Student: The site includes a histidine at the very end of the target chain. What surrounds it?

Tutor: A short helix, with hydrophobic strands and loops nearby. The target is a SpoIVB peptidase S55 domain-containing protein from Eubacteriales, and the binder is a 93-residue minibinder. Nothing here is measured: the structures and every verdict come from computation.

Student: These are the sequences.

Target: MFGTANPRFLSRVKNPAIPIGYRQDVKKGRACIRSSVSGELKDYEIEIQKIDHSSNRHNKDMVIRVTDPELLSLTGGIVQGMSGSPIIQNGKLIGAVTHVFIQDSTRGYGILVENMLGH

Starting binder: DERLRRLRRRARPALREVLREARERGEDPEALARAFARFEEDASRLLRRGPLRRLDEDGGVPAATKADGYLIMFEIDEDGNFRLSGVFRVAPQ

A model of the two together, with the target as the first chain:
Amino acid sequence: MFGTANPRFLSRVKNPAIPIGYRQDVKKGRACIRSSVSGELKDYEIEIQKIDHSSNRHNKDMVIRVTDPELLSLTGGIVQGMSGSPIIQNGKLIGAVTHVFIQDSTRGYGILVENMLGH
Amino acid sequence: DERLRRLRRRARPALREVLREARERGEDPEALARAFARFEEDASRLLRRGPLRRLDEDGGVPAATKADGYLIMFEIDEDGNFRLSGVFRVAPQ
Repeated sequence: MFGTANPRFLSRVKNPAIPIGYRQDVKKGRACIRSSVSGELKDYEIEIQKIDHSSNRHNKDMVIRVTDPELLSLTGGIVQGMSGSPIIQNGKLIGAVTHVFIQDSTRGYGILVENMLGH
Repeated sequence: DERLRRLRRRARPALREVLREARERGEDPEALARAFARFEEDASRLLRRGPLRRLDEDGGVPAATKADGYLIMFEIDEDGNFRLSGVFRVAPQ
């Protein structure tokens, strides 16, 4: 059951404006997630391990793995409150975290922003 | 429709909180309010379209509204409950 907005949402707004990345911009490899899980808004390093180019499974477009040592130490990986955390690669907002793996909290799924917009 | 009433009831305080933070950061409150109105329209459309449950039984449907220089990222369930996961100032591309 979801609630209302977190009062810290605008702490995630960057200045200057961030460009949106689309499917052709997204590559396997280094990326980050932006989260306030530590109490302050920070970018944590991840790896995009797989990108699903052929599916209409819109909420599982990517497999990601947390690689950031601080985030691994703090939470052990992706925790339930991190759903929706922005994924940023090469300075572009490309997606959001959607799921954590049941038996491997260091990995999860993400959705491409372009698939969040097409409803 | 109870789902649409719930959405509207919850969207009002969410907008108030976003606008409060926007003033602290020098954002355009009128543009944000317009973007939020578009979010309400998009969320209402998702609710009317049909069942929102995912095949993997996790939370709500992830979605986004891009309007007036902002991207509003959210998740919404079949009952009209939502969670904003981010509000971003975005550049054209």

The first trial is R25Q+P51R+E75V. What happens?

Tutor: Substitutions are always the binder's, and the residues they touch are the target's. Arg25 rests on Leu10 near Arg8, Pro51 has no stable contact, and Glu75 touches Phe2 and hydrogen-bonds to Ser83. The trial ranks higher and becomes the best design so far. Gln25 meets Leu10 and Lys14, while Val75 only grazes Ser83 and Gly84. Removing repulsion with Arg8 may help, though no substitution is tested alone.

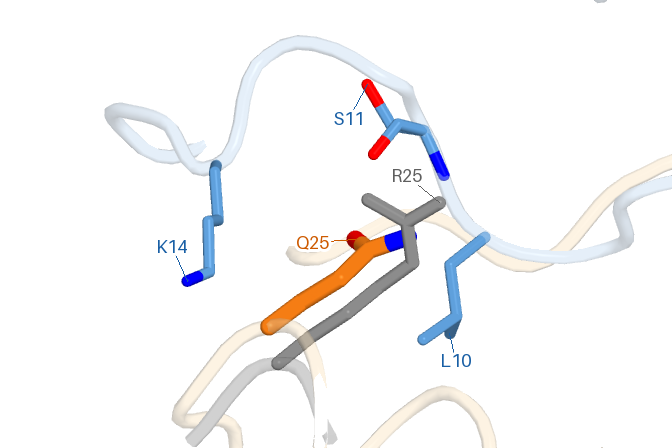
R25Q near target Leu10 and Lys14, with the old side chain gray, the new one orange and target residues blue. The close-ups each come from a single predicted structure, whose polar contacts are dashed; the text follows the consensus of the predictions, so the two can differ.

Student: What about L46V+R89N?

Tutor: Leu46 brushes His119; Arg89 touches Ala17 and hydrogen-bonds to the backbones of Asn15 and Ile18. The ranking holds steady, so neither is kept. Val46 lies against His119. Asn89 loses the Asn15 bond but retains the backbone pairing with Ile18, which may matter more.

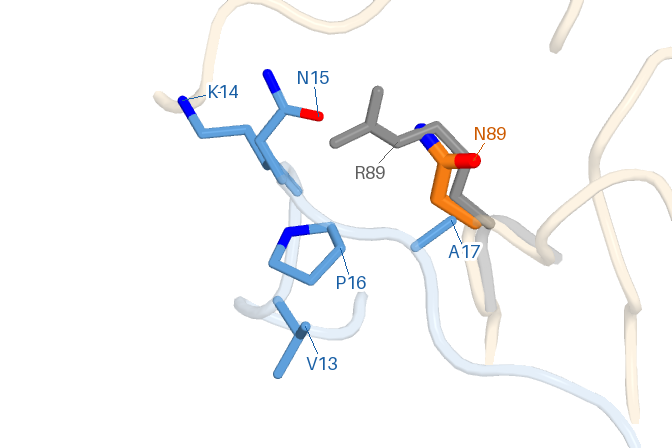
R89N beside target Asn15, Pro16 and Ala17.

Student: And E24D+R45H+E57D?

Tutor: Neither glutamate has a lasting contact, and Arg45 skims His119. Predicted affinity is essentially unchanged, and nothing carries forward. Asp24 grazes Lys14, His45 leans on His119, and Asp57 stays free. These look like tolerant, peripheral positions.

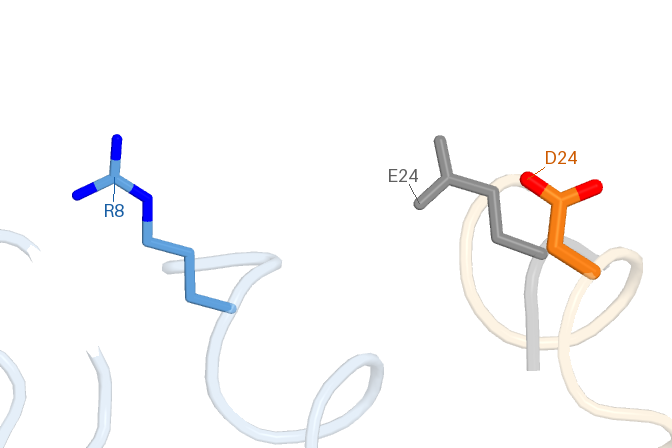
E24D with target Arg8.

Student: What does R20Y+Q25I+R45Y do?

Tutor: Arg20 has no regular partner, Gln25 touches Leu10 and Lys14, and Arg45 skims His119. The result is another tie, also set aside. Tyr20 finds no partner, Ile25 keeps only Leu10, and Tyr45 rests on His119. Position 25 apparently need not be polar.

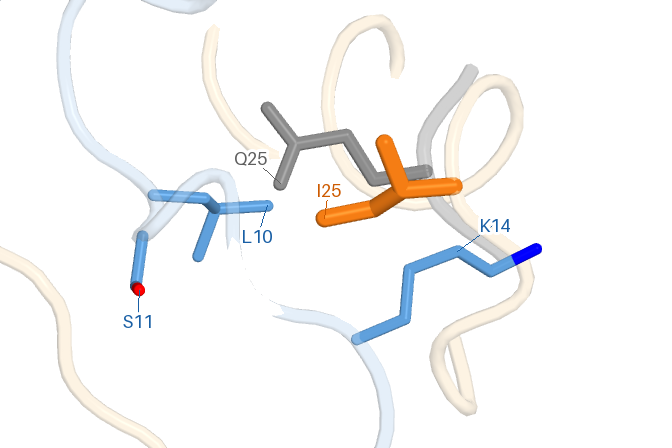
Q25I near target Leu10 and Lys14.

Student: Next is E21Q+G86T+F88Y.

Tutor: Glu21 lies on Leu10, Gly86 brushes Phe9, and Phe88 sits against Ile18, Pro86 and Leu93. This ranks lower and is dropped. Gln21 adds Phe9, Thr86 grazes Phe9 and Pro86, and Tyr88 adds a hydrogen bond to Arg34. Those gains don't explain the decline, though a hydroxyl beside a hydrophobic patch may be costly to bury.

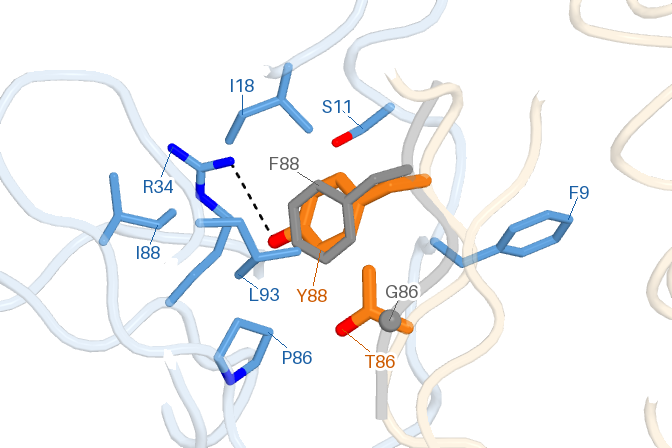
F88Y and G86T with target Phe9, Ile18, Arg34, Pro86 and Leu93.

Student: How does E21K+A63F fare?

Tutor: Glu21 lies on Leu10, and Ala63, in the first strand, scarcely reaches Met116 and His119. Predicted affinity increases, making this the best design so far. Lys21 leaves the interface, while Phe63 rests on His119. In the preceding binder loop, Gly60 gains a backbone hydrogen bond to Ser83, Val61 meets Asn59, and Pro62 meets Gly84. The aromatic ring may help seat that loop, but Lys21 could also contribute.

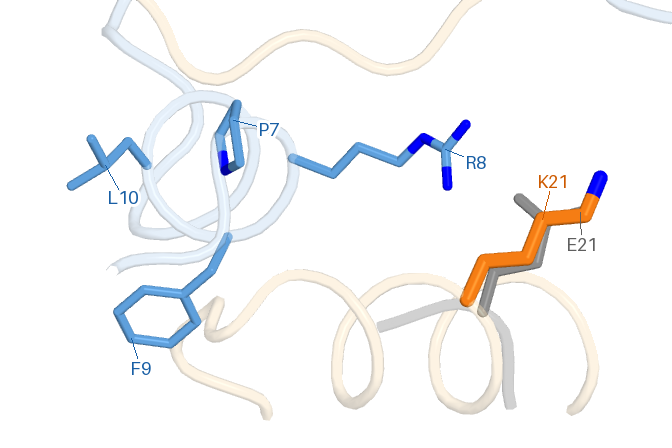
E21K near target Arg8, Phe9 and Leu10.

Student: Then R45N+M73W?

Tutor: Arg45 now hydrogen-bonds to the His119 backbone, and Met73, in the second strand, nestles among Pro86, Leu93, Ala96 and Met116. The calculation strongly disfavors the pair, so it is discarded. Asn45 loses contact. Trp73 keeps those neighbors and bonds to the Gly84 backbone, but binder Gly60 and Pro62 lose contacts. The rigid ring probably crowds that loop.

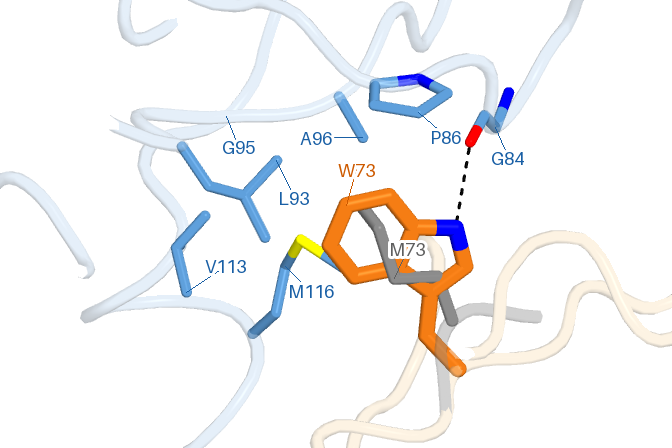
M73W among target Gly84, Pro86, Leu93, Ala96 and Met116.

Student: What about Q25M+E57F+R83W?

Tutor: Gln25 now hydrogen-bonds to Asn15, Glu57 brushes Gln80, and Arg83 touches Gly81 and bonds to the Ser83 backbone. It ranks far lower and is dropped. Met25 touches Phe2, Lys14 and Asn15, Phe57 finds His99, and Trp83 turns to Ala5. Both hydrogen bonds vanish, as does binder Gly60's, and the new packing apparently cannot compensate.

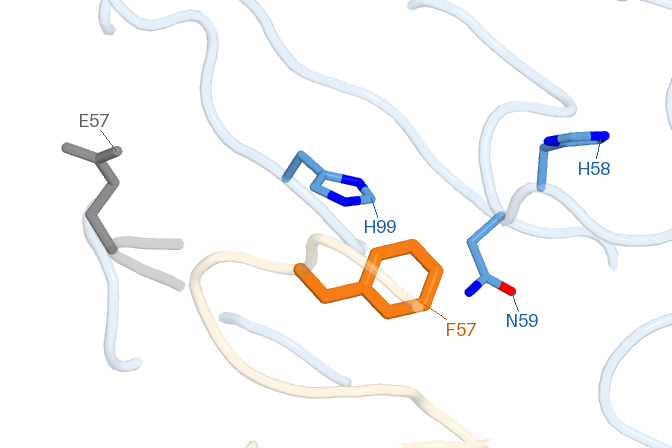
E57F near target Asn59 and His99, with the old binder overlaid on the new pose.

Student: And R45K+R49Y+A64Q?

Tutor: Arg45 bonds to His119, Arg49 grazes it, and Ala64 sits against Met116, pairing with its backbone. Predicted affinity decreases sharply, so none is kept. Lys45 and Tyr49 make no stable contact, Gln64 pairs with Leu117 instead, and the binder shifts. Position 64 may have room only for a small side chain.

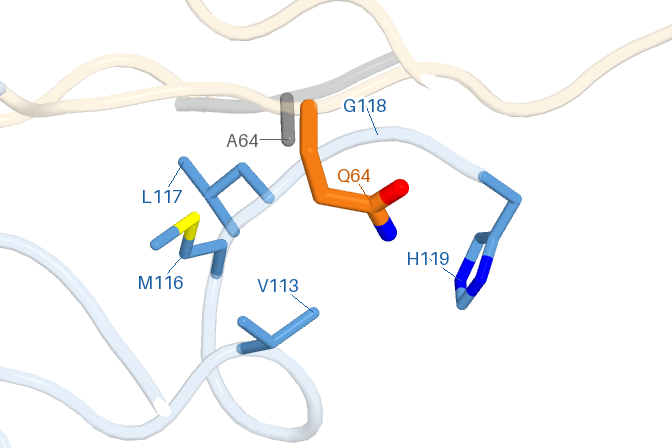
A64Q beside target Met116, Leu117 and His119.

Student: What happens with E57Q+M73R?

Tutor: Glu57 brushes Gln80, and Met73 fills the hollow by Pro86, Leu93, Ala96 and Met116. The pair ranks far lower and is rejected. No reliable binding arrangement emerges, so new contacts cannot be described. Burying a charge among hydrophobic residues is the likely problem.

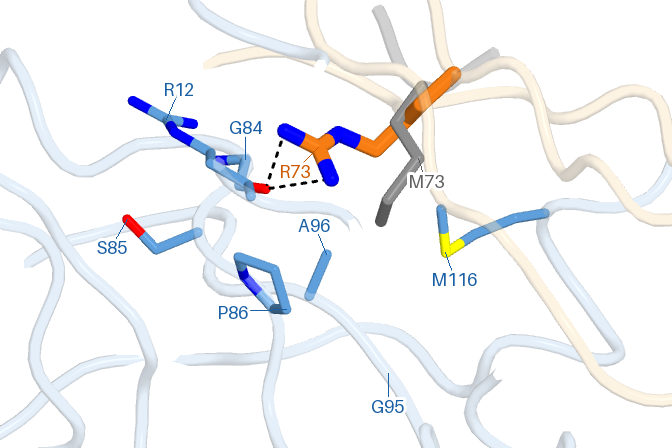
M73R with target Pro86, Ala96 and Met116.

Student: How about R45S+D56L+R83L?

Tutor: The arginines bond to the backbones of His119 and Ser83, respectively, and Asp56 skims Gln80. These are heavily disfavored by the calculation and left behind. Ser45 and Leu56 have no steady partners, Leu83 just reaches Thr4, and binder Gly60 releases Ser83. Losing these polar anchors plausibly accounts for it.

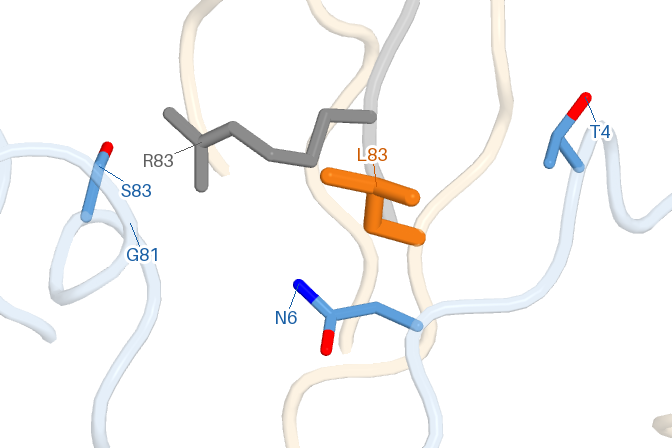
R83L near target Thr4, Gly81 and Ser83.

Student: Then L46E+D58Y?

Tutor: Leu46 now rests on His119, and Asp58 grazes His99. This ranks lower and isn't retained. Neither new residue holds a contact, the binder moves, and its Gly60 bond is lost. Since valine was tolerated earlier, position 46 may prefer a nonpolar side chain.

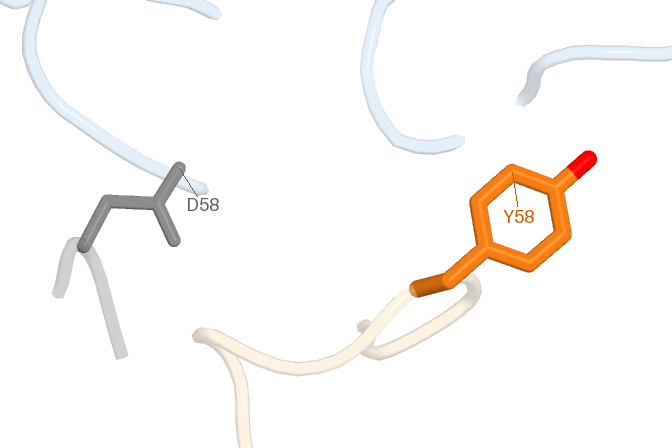
D58Y, with the old binder overlaid on the new pose and no target residue near enough to draw.

Student: What does R49Q+G60A+K66M do?

Tutor: Arg49 brushes His119, Gly60 bonds to Ser83, and Lys66 lies along Ile20. There is a large decrease in predicted affinity, so all are discarded. Gln49 loses touch, Ala60 only grazes Ser83 and Thr98, and Met66 moves to Leu117. Glycine may permit a backbone shape that alanine resists.

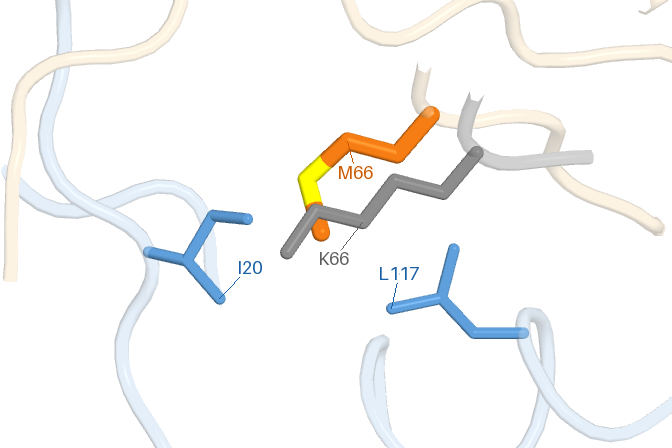
K66M with target Ile20 and Leu117.

Student: And F88I+R89F+V90K?

Tutor: Around the end of the third strand, Phe88 covers Ile18, Pro86 and Leu93, Arg89 engages Asn15, Ala17 and Ile18, and Val90 touches Ile20. The design ranks much lower and is dropped. Ile88 and Lys90 keep the same neighbors, but Phe89 retains only the Ile18 pairing, and binder Ala91 loses its own backbone bond to Ile18. The strand pairing probably frays.

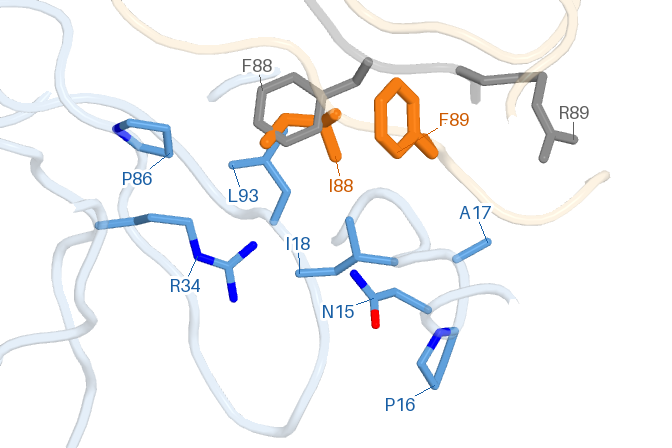
R89F and F88I near target Asn15, Ala17, Ile18, Pro86 and Leu93.

Student: What about D42Q+P62M?

Tutor: Asp42 skims His119, while Pro62 fits against Gly84, Ala96, Thr98 and Ile111. The calculation strongly disfavors this, and it isn't kept. Gln42 grazes Leu117 and His119. Met62 gains Ser83 but loses Ala96 and Ile111, and the binder repositions. Proline's compact ring likely both fits the surface and stiffens the loop.

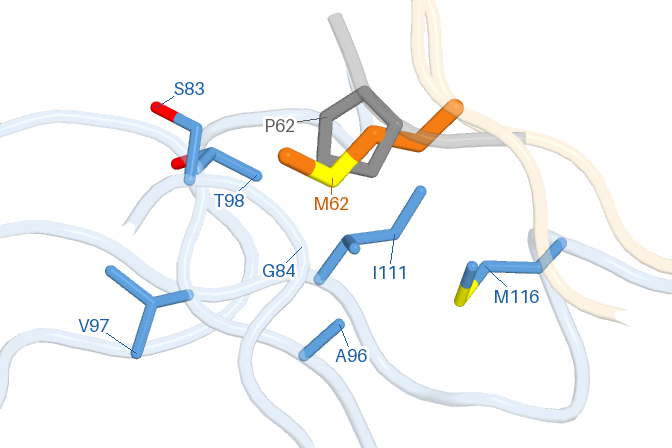
P62M among target Ser83, Gly84, Ala96, Thr98 and Ile111.

Student: And E27I+G60F+R83Y?

Tutor: Glu27 brushes Asn15, and Gly60 and Arg83 both hydrogen-bond to Ser83. Predicted affinity decreases steeply, so these are dropped. Ile27 meets Val13 and Lys14, Phe60 merely grazes Ser83 and Thr98, and Tyr83 turns to Met1. Losing the bonds to Ser83 is the probable cost.

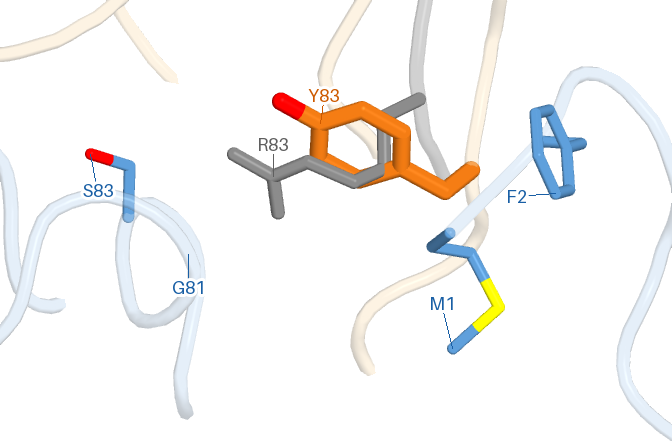
R83Y with target Met1, Gly81 and Ser83.

Student: Which design is best overall?

Tutor: The one carrying R25Q+P51R+E75V and E21K+A63F. It ranks higher than the start, with a confidently predicted interface.

Final binder: DERLRRLRRRARPALREVLRKAREQGEDPEALARAFARFEEDASRLLRRGRLRRLDEDGGVPFATKADGYLIMFVIDEDGNFRLSGVFRVAPQ

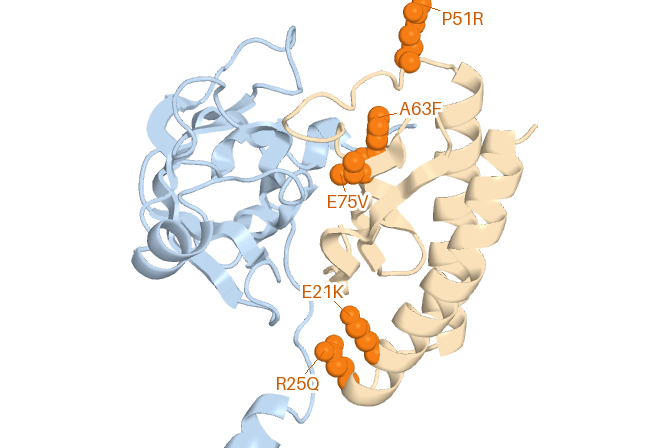
The final complex, with the target pale blue, the binder pale orange and side chains that differ from the start as orange spheres.

Student: So what does this target want from a binder?

Tutor: Every trial combines substitutions, so single-position preferences are inferences. The predictions favor a hydrophobic center: flexible, uncharged Met73 in the hollow by target Ala96 and Met116, with binder Leu71 and Phe88 against target Leu93. They favor backbone pairing, from binder positions 89 and 91 to target Ile18, and from a small Ala64 to target Met116.

Around target Ser83 and Gly84, they favor the binder's Gly60, Pro62 and hydrogen-bonding Arg83. Target His119 appears suited by an aromatic at binder position 63, a nonpolar residue at 46 and, in the final design, arginine at 45. Position 25 seems better uncharged.

The predictions argue against bulk or charge at 73, larger residues at 60, 62 and 64, and trading hydrogen bonds to target Ser83 for hydrophobic contacts at the rim.